Student: What surface does this nanobody cover on the [ribosomal protein bS18]-alanine N-acetyltransferase from Absicoccus?

Target: MMLVDDKKANVLANFESQCFLDAWTKEQIESEFQNNPFFHAWMTKEGYAFVWEAYEQAELVRIGILPTYRKQGYAHRLLIECMVHAKQAGCETMTLEVRVSNIPAIRLYEMCGFIKSHCSKHHYQDGEDAWIMICEL

Starting nanobody: QVQLVESGGGLVRPGGSLRLSCAASGSISSFNFVGWYRQAPGKQRELVARIYRTGSIKYADSVKGRFTISRDNAKNAVYLQMNSLKPEDTAVYYCNAASLPFLFKEYWGQGTQVTVSS

The predicted pose of the binder on its target:
């Protein structure tokens, strides 16, 4: 487990840019570390994750695996580490939002014990719906 | 900058009901959570109810089954329906919210007094 602090913000921003079109900037990541007491970040050679651990509920905000490492089980391992940490911190559940079209991610989350809770209509800026998924920890 | 303003407190007899409202000066749909805390004289402030952006809700054991939290994103309001009120529910009730990332902040209202007395 590679829990990191704001010293890794530049590297995390680089990972973000490799994984998402709407990547978080270094400055946004630094602000989360500095100003959000619920924010936690993981980094490995293969990827990263952002989690909010807010009292009894954790939220998986971001998870990304660098392109060359995908489909090798790294996302699953990283997500399990995030869930273990959230449980140890006193969280009772973990939630996430995922595009309804993102079938591979949905399957990964289901393998980790997440279930679909409800659909949030027109959730994303382009109008796509999201599944809100939840897992007991 | 978001302001939270509570209303709906007052004096009520045991067994009665009150509905607290919390009006926000900004969009509440972006908050990670919104909720209610209370503080009785001489006691520590305690959670009453919290509703998360995802719809998940947490109640304190002492109010479960009697109180209901809800939110109306269109009106930028959070509500606490309090039924079967007891003297031990007497306290100042505070609205609380935490904003989403990039400029994370936690906000508190000024409080509204609820008094349950015969």
């Amino acid at each position: 487990m590679m829990l990191v602090d704001d010293k890794k913000a530049n590297v995390l921003a680089n990972f973000e840019s490799q994984c998402f079109l709407d990547a978080w900037t270094k400055e946004q990541i630094e602000s989360e570390f500095q100003n959000n007491p619920f924010f936690h970040a993981w980094m490995t050679k293969e990827g990263y994750a952002f989690v909010w651990e807010a009292y009894e509920q954790a939220e998986l905000v971001r998870i990304g695996i660098l392109p060359t490492y995908r489909k090798q089980g790294y996302a699953h391992r990283l997500l399990i580490e995030c869930m273990v940490h959230a449980k140890q911190a006193g969280c009772e559940t973990m939630t996430l939002e995922v595009r309804v079209s993102n079938i591979p991610a949905i399957r990964l989350y289901e393998m980790c014990g997440f279930i679909k809770s409800h659909c949030s209509k027109h959730h994303y800026q382009d109008g796509e719906d999201a599944w809100i998924m939840i897992c007991e920890l | 900058q978001v302001q939270l303003v509570e209303s709906g407190g007052g004096l009520v007899r045991p067994g009665g009901s009150l509905r607290l409202s919390c009006a926000a000066s900004g969009s509440i749909s972006s908050f990670n959570f919104v909720g209610w805390y209370r503080q009785a004289p001489g006691k520590q402030r305690e959670l009453v109810a919290r509703i998360y952006r995802t719809g998940s809700i947490k109640y304190a054991d002492s109010v479960k089954g009697r109180f209901t939290i809800s939110r109306d994103n269109a009106k930028n309001a959070v509500y606490l329906q309090m039924n079967s009120l007891k003297p031990e529910d007497t306290a100042v009730y505070y609205c609380n919210a935490a904003s989403l990332p990039f400029l994370f902040k936690e906000y508190w209202g000024q409080g509204t007094q609820v008094t349950v007395s015969s």

Tutor: It covers strands, loops and part of a helix, where aromatic side chains lie among glutamates. All structures and binding outcomes here are computed, not measured. Numbering is sequential along each chain, and the parent is the best design so far.

Student: The first step changes binder R to G at position 50 and K to A at position 58. Both CDR2 residues touch target E56; R50 also meets target Y55, and K58 target E92.

Tutor: Predicted affinity falls sharply, and no reliable pose emerges. Losing salt bridges to target E56 and E92 is a likely cause, though neither mutation is isolated.

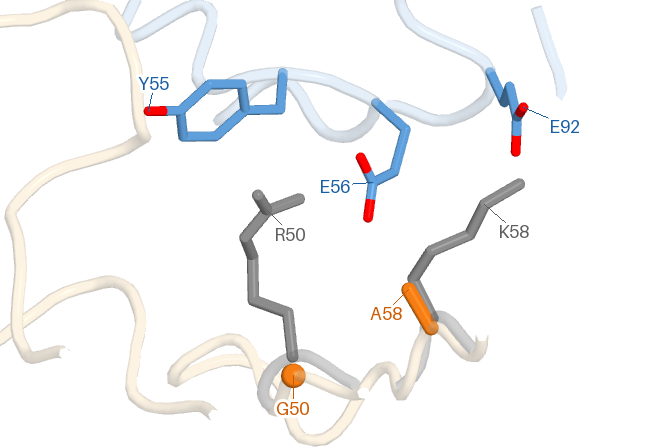
R to G at position 50 and K to A at position 58, overlaid on the parent's pose near target Y55, E56 and E92, with old side chains gray, new ones orange and target residues blue. The close-ups each come from a single predicted structure, whose polar contacts are dashed; some don't hold up in repeat predictions, and the text doesn't count them.

Student: What about N to S at position 32, in CDR1? The asparagine grazes target W52, A54 and E59.

Tutor: The ranking is essentially unchanged, so the parent stays. Serine rests against target W52 while binder L100 leaves it, perhaps an even trade.

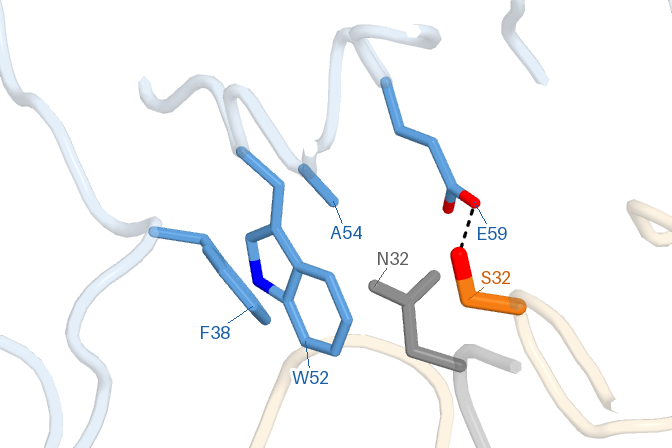
N to S at position 32, near target W52, A54 and E59.

Student: And S to N at position 56, where the CDR2 serine hydrogen-bonds to target Q57?

Tutor: It ranks better and becomes the parent. Asparagine bonds to the same partner, so the contacts leave the gain unexplained.

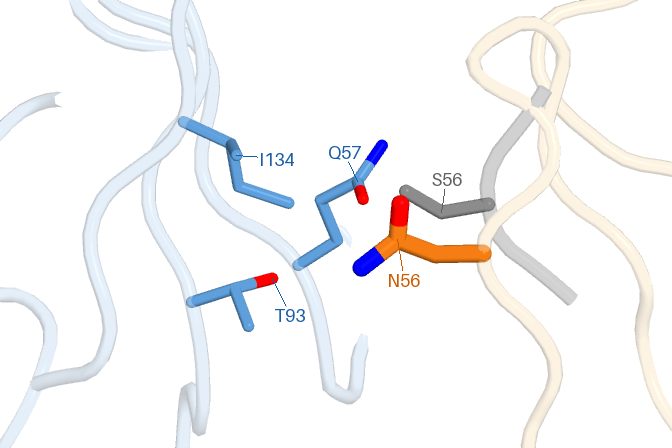
S to N at position 56, near target Q57.

Student: In CDR3, F104 lies against target N36, P37 and F38. What does F to Y at position 104 do?

Tutor: Predicted affinity holds about level, and the mutation is not kept. Tyrosine covers the same residues plus target N35, suggesting either ring suits this patch.

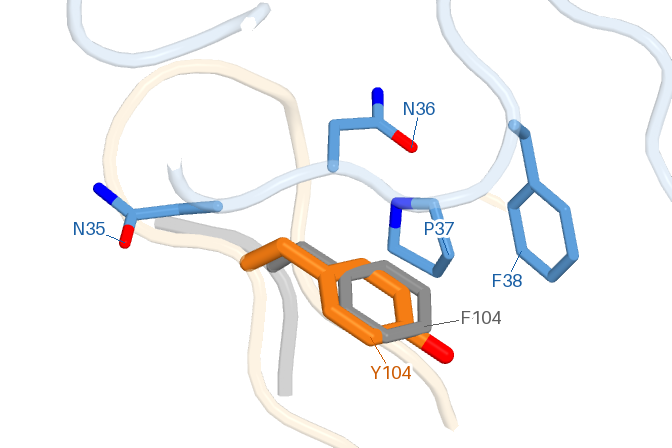
F to Y at position 104, near target N35 through F38.

Student: Next come Y to Q at position 52 and F to L at position 104. Binder Y52 hydrogen-bonds to target E56 and the A54 backbone, while F104 covers that same patch.

Tutor: The pair ranks far worse, with no dependable placement. Removing both rings probably costs packing, but their shares cannot be separated.

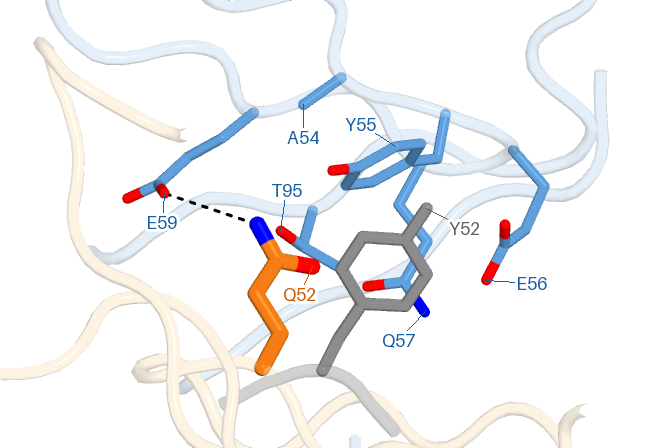
Y to Q at position 52, near target A54, E56 and Q57.

Student: How about N to K at position 32 with F to L at position 102? Binder N32 has only glancing contacts; F102 touches target W24, Q28 and E32.

Tutor: The result is roughly neutral, leaving the parent in place. Lysine forms a salt bridge with target E59, but binder R53 loses its own bridge there, so these may cancel. Leucine still reaches target W24 and Q28.

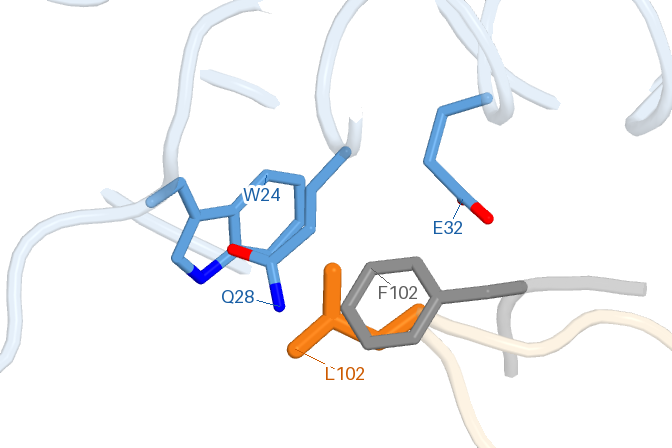
F to L at position 102, near target W24, Q28 and E32.

Student: Then T to D at position 54 and K to L at position 58? The threonine contacts target Q57 and T95, and the lysine pairs with target E92.

Tutor: That is computed to be strongly unfavorable, and the pose is uncertain. Adding negative charge while removing positive charge plausibly suits this acidic surface poorly.

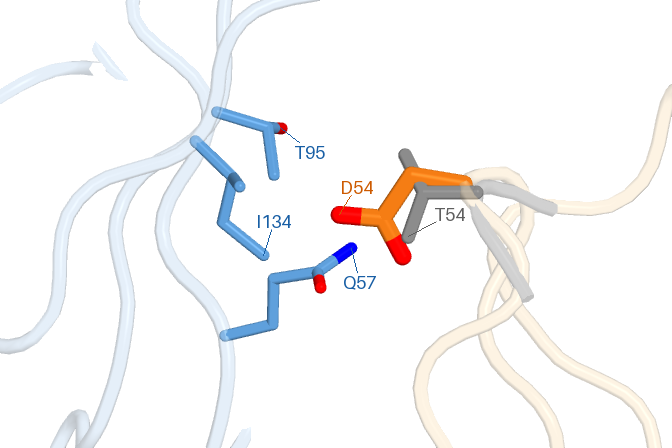
T to D at position 54, overlaid on the parent's pose near target Q57, T95 and I134.

Student: What of F to Y at position 102, where the ring sits against target W24, Q28 and E32?

Tutor: It ranks worse. Tyrosine gains a hydrogen bond to target Q28 but loses the W24 contact. Leucine retains that contact, which hints that the tryptophan is the more valuable partner.

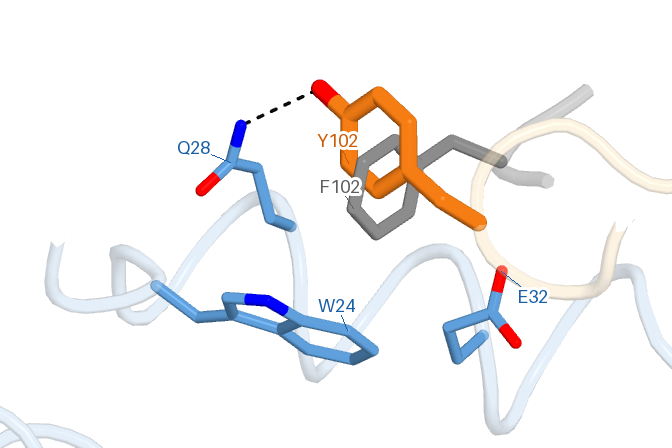
F to Y at position 102, near target W24, Q28 and E32.

Student: Binder L103 has no consistent target contact. What happens with L to S at position 103?

Tutor: Predicted affinity rises, giving a new parent. Serine has no lasting partner either, so any explanation, such as altered loop shape, is speculative.

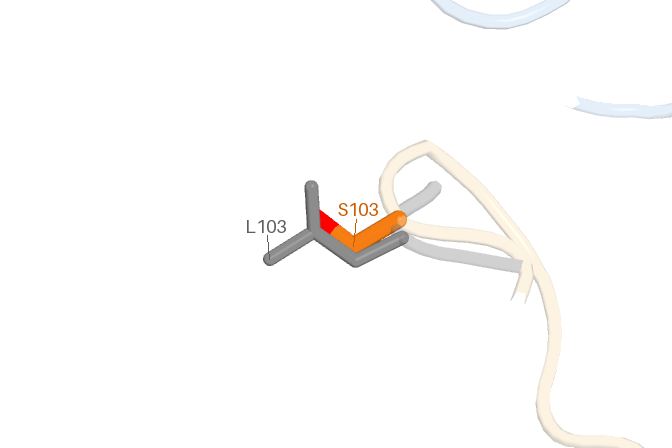
L to S at position 103, with no target residue close enough to draw.

Student: And R to F at position 53? This CDR2 arginine forms salt bridges with target E59 and E97.

Tutor: It ranks far worse and yields no trustworthy pose. A neutral ring cannot pair with those carboxylates, which likely explains the drop.

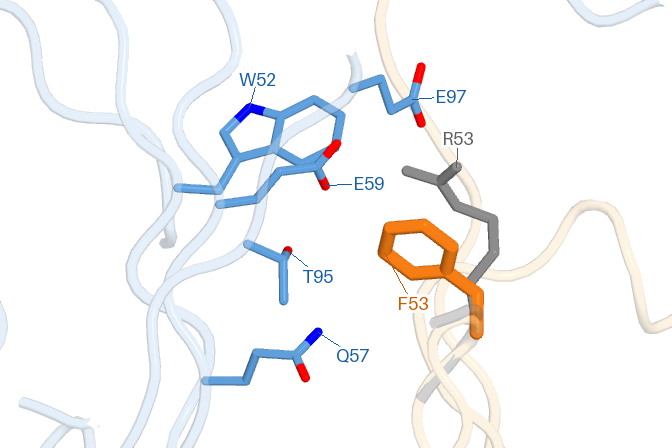
R to F at position 53, near target E59 and E97.

Student: The next step is F to S at position 104, whose ring spans target N35 through F38.

Tutor: Predicted affinity falls. Serine hydrogen-bonds to target E32 and N36 but leaves P37 and F38. Those polar bonds apparently cannot replace broad ring packing.

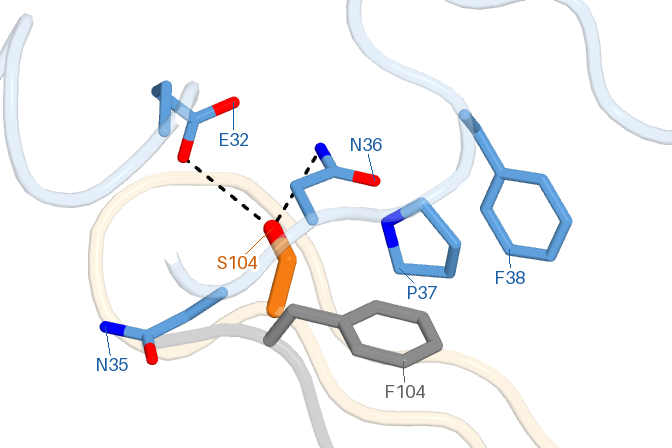
F to S at position 104, near target E32, N36, P37 and F38.

Student: Suppose F to S at position 104 comes with K to N at position 58, where lysine contacts target E56 and E92?

Tutor: This also ranks worse than the parent. Asparagine hydrogen-bonds to target E56 without the E92 bridge, and serine again misses target P37 and F38. The serine alone could account for the decline.

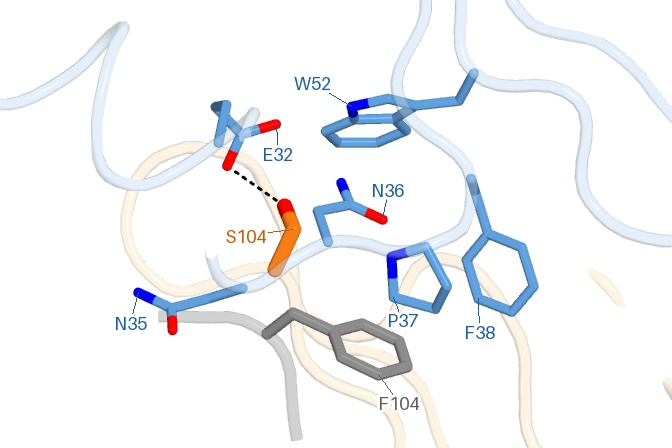
F to S at position 104, near target E32, N36 and W52.

Student: What about F to S at position 33 with N to A at position 56? The CDR1 ring meets target F38, A54 and Y55; the asparagine meets target Q57.

Tutor: Together they are computed to be unfavorable. Serine only brushes target Y55, and alanine hardly reaches target Q57, so both may be too small.

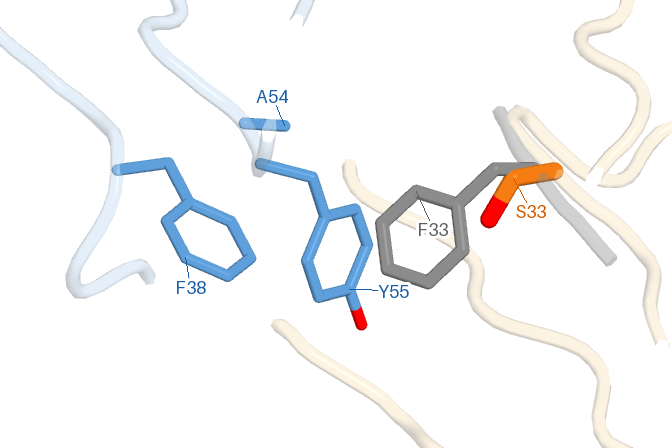
F to S at position 33, near target F38, A54 and Y55.

Student: And F to Y at position 33, starting from those same ring contacts?

Tutor: Predicted affinity falls steeply. Tyrosine keeps target F38 and Y55 but loses A54, and binder F102 loses a backbone hydrogen bond to target S31. Perhaps the hydroxyl fits poorly and shifts the binder.

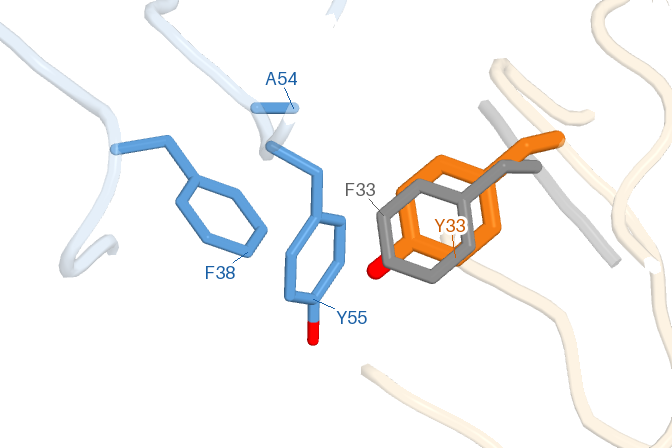
F to Y at position 33, near target F38, A54 and Y55.

Student: How does R to L at position 53 fare, given arginine's pairing with target E59 and E97?

Tutor: It ranks far worse, without a credible pose. Like phenylalanine, leucine is nonpolar, supporting the inference that these glutamates favor a positive partner.

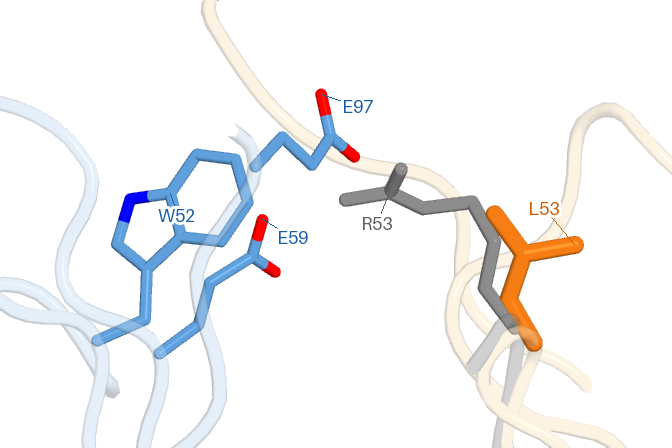
R to L at position 53, near target E59 and E97.

Student: What about K to Q at position 58, replacing the lysine beside target E56 and E92?

Tutor: This is computed to be very unfavorable, with the placement unresolved. The lost salt bridge may contribute, but the asparagine variant retains a pose without it, so charge is an incomplete explanation.

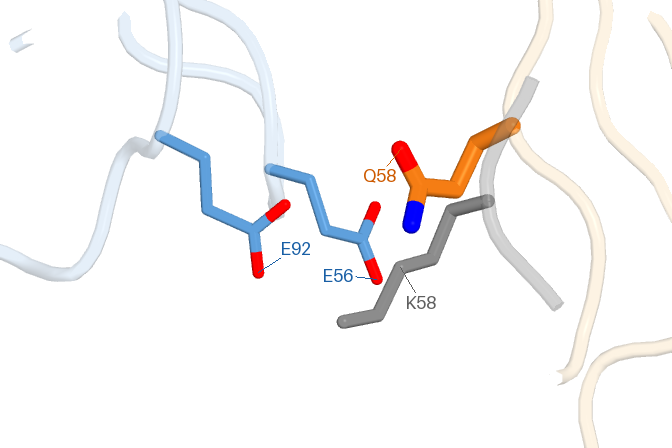
K to Q at position 58, near target E56 and E92.

Student: Now take A to I at position 98 and F to P at position 102, both in CDR3. Alanine has no regular partner; phenylalanine touches target W24, Q28 and E32.

Tutor: The pair ranks better and becomes the parent. Isoleucine reaches target F38 and W52, proline keeps target W24, and binder P101 gains target E59 and V61. Added nonpolar bulk and a stiffer loop could both help; neither earns separate credit.

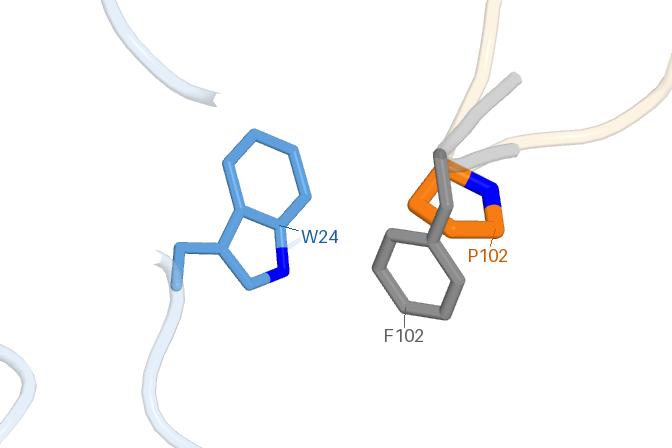
F to P at position 102, near target W24, with the old binder overlaid on the new pose.

Student: And I to L at position 98 with P to S at position 102, starting from those contacts with target F38, W52 and W24?

Tutor: Predicted affinity falls a long way. Leucine keeps target F38 but loses W52, serine has no stable contact, and binder P101 leaves target E59 and V61. Side-chain branching, loop rigidity or both may matter.

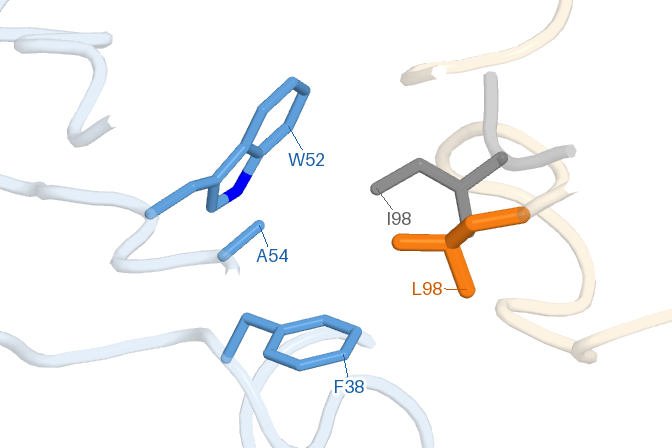
I to L at position 98, near target F38 and W52.

Student: Which design ranks best overall?

Tutor: The one carrying S to N at position 56, A to I at position 98, F to P at position 102 and L to S at position 103. It ranks far better than the start, with moderate confidence in its predicted interface.

Final nanobody: QVQLVESGGGLVRPGGSLRLSCAASGSISSFNFVGWYRQAPGKQRELVARIYRTGNIKYADSVKGRFTISRDNAKNAVYLQMNSLKPEDTAVYYCNAISLPPSFKEYWGQGTQVTVSS

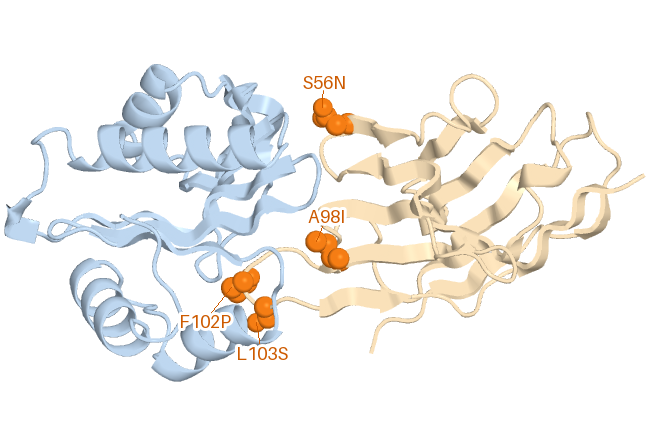
The final complex, with the target pale blue, the binder pale orange and side chains differing from the start as orange spheres.

Student: So what does this target want from a binder?

Tutor: The predictions favor a positive CDR2, with binder R53 facing target E97, and binder R50 and K58 joining the hydrogen-bonding Y52 around target E56. They also favor nonpolar packing: binder F33 on target Y55, a ring at position 104 over target P37 and F38, and binder I98 together with P102 against target F38, W52 and W24. Binder N56 and S103 are preferred for unclear reasons. They disfavor removing CDR2's positive charges, shrinking position 104 to serine, and placing tyrosine at position 33 or 102.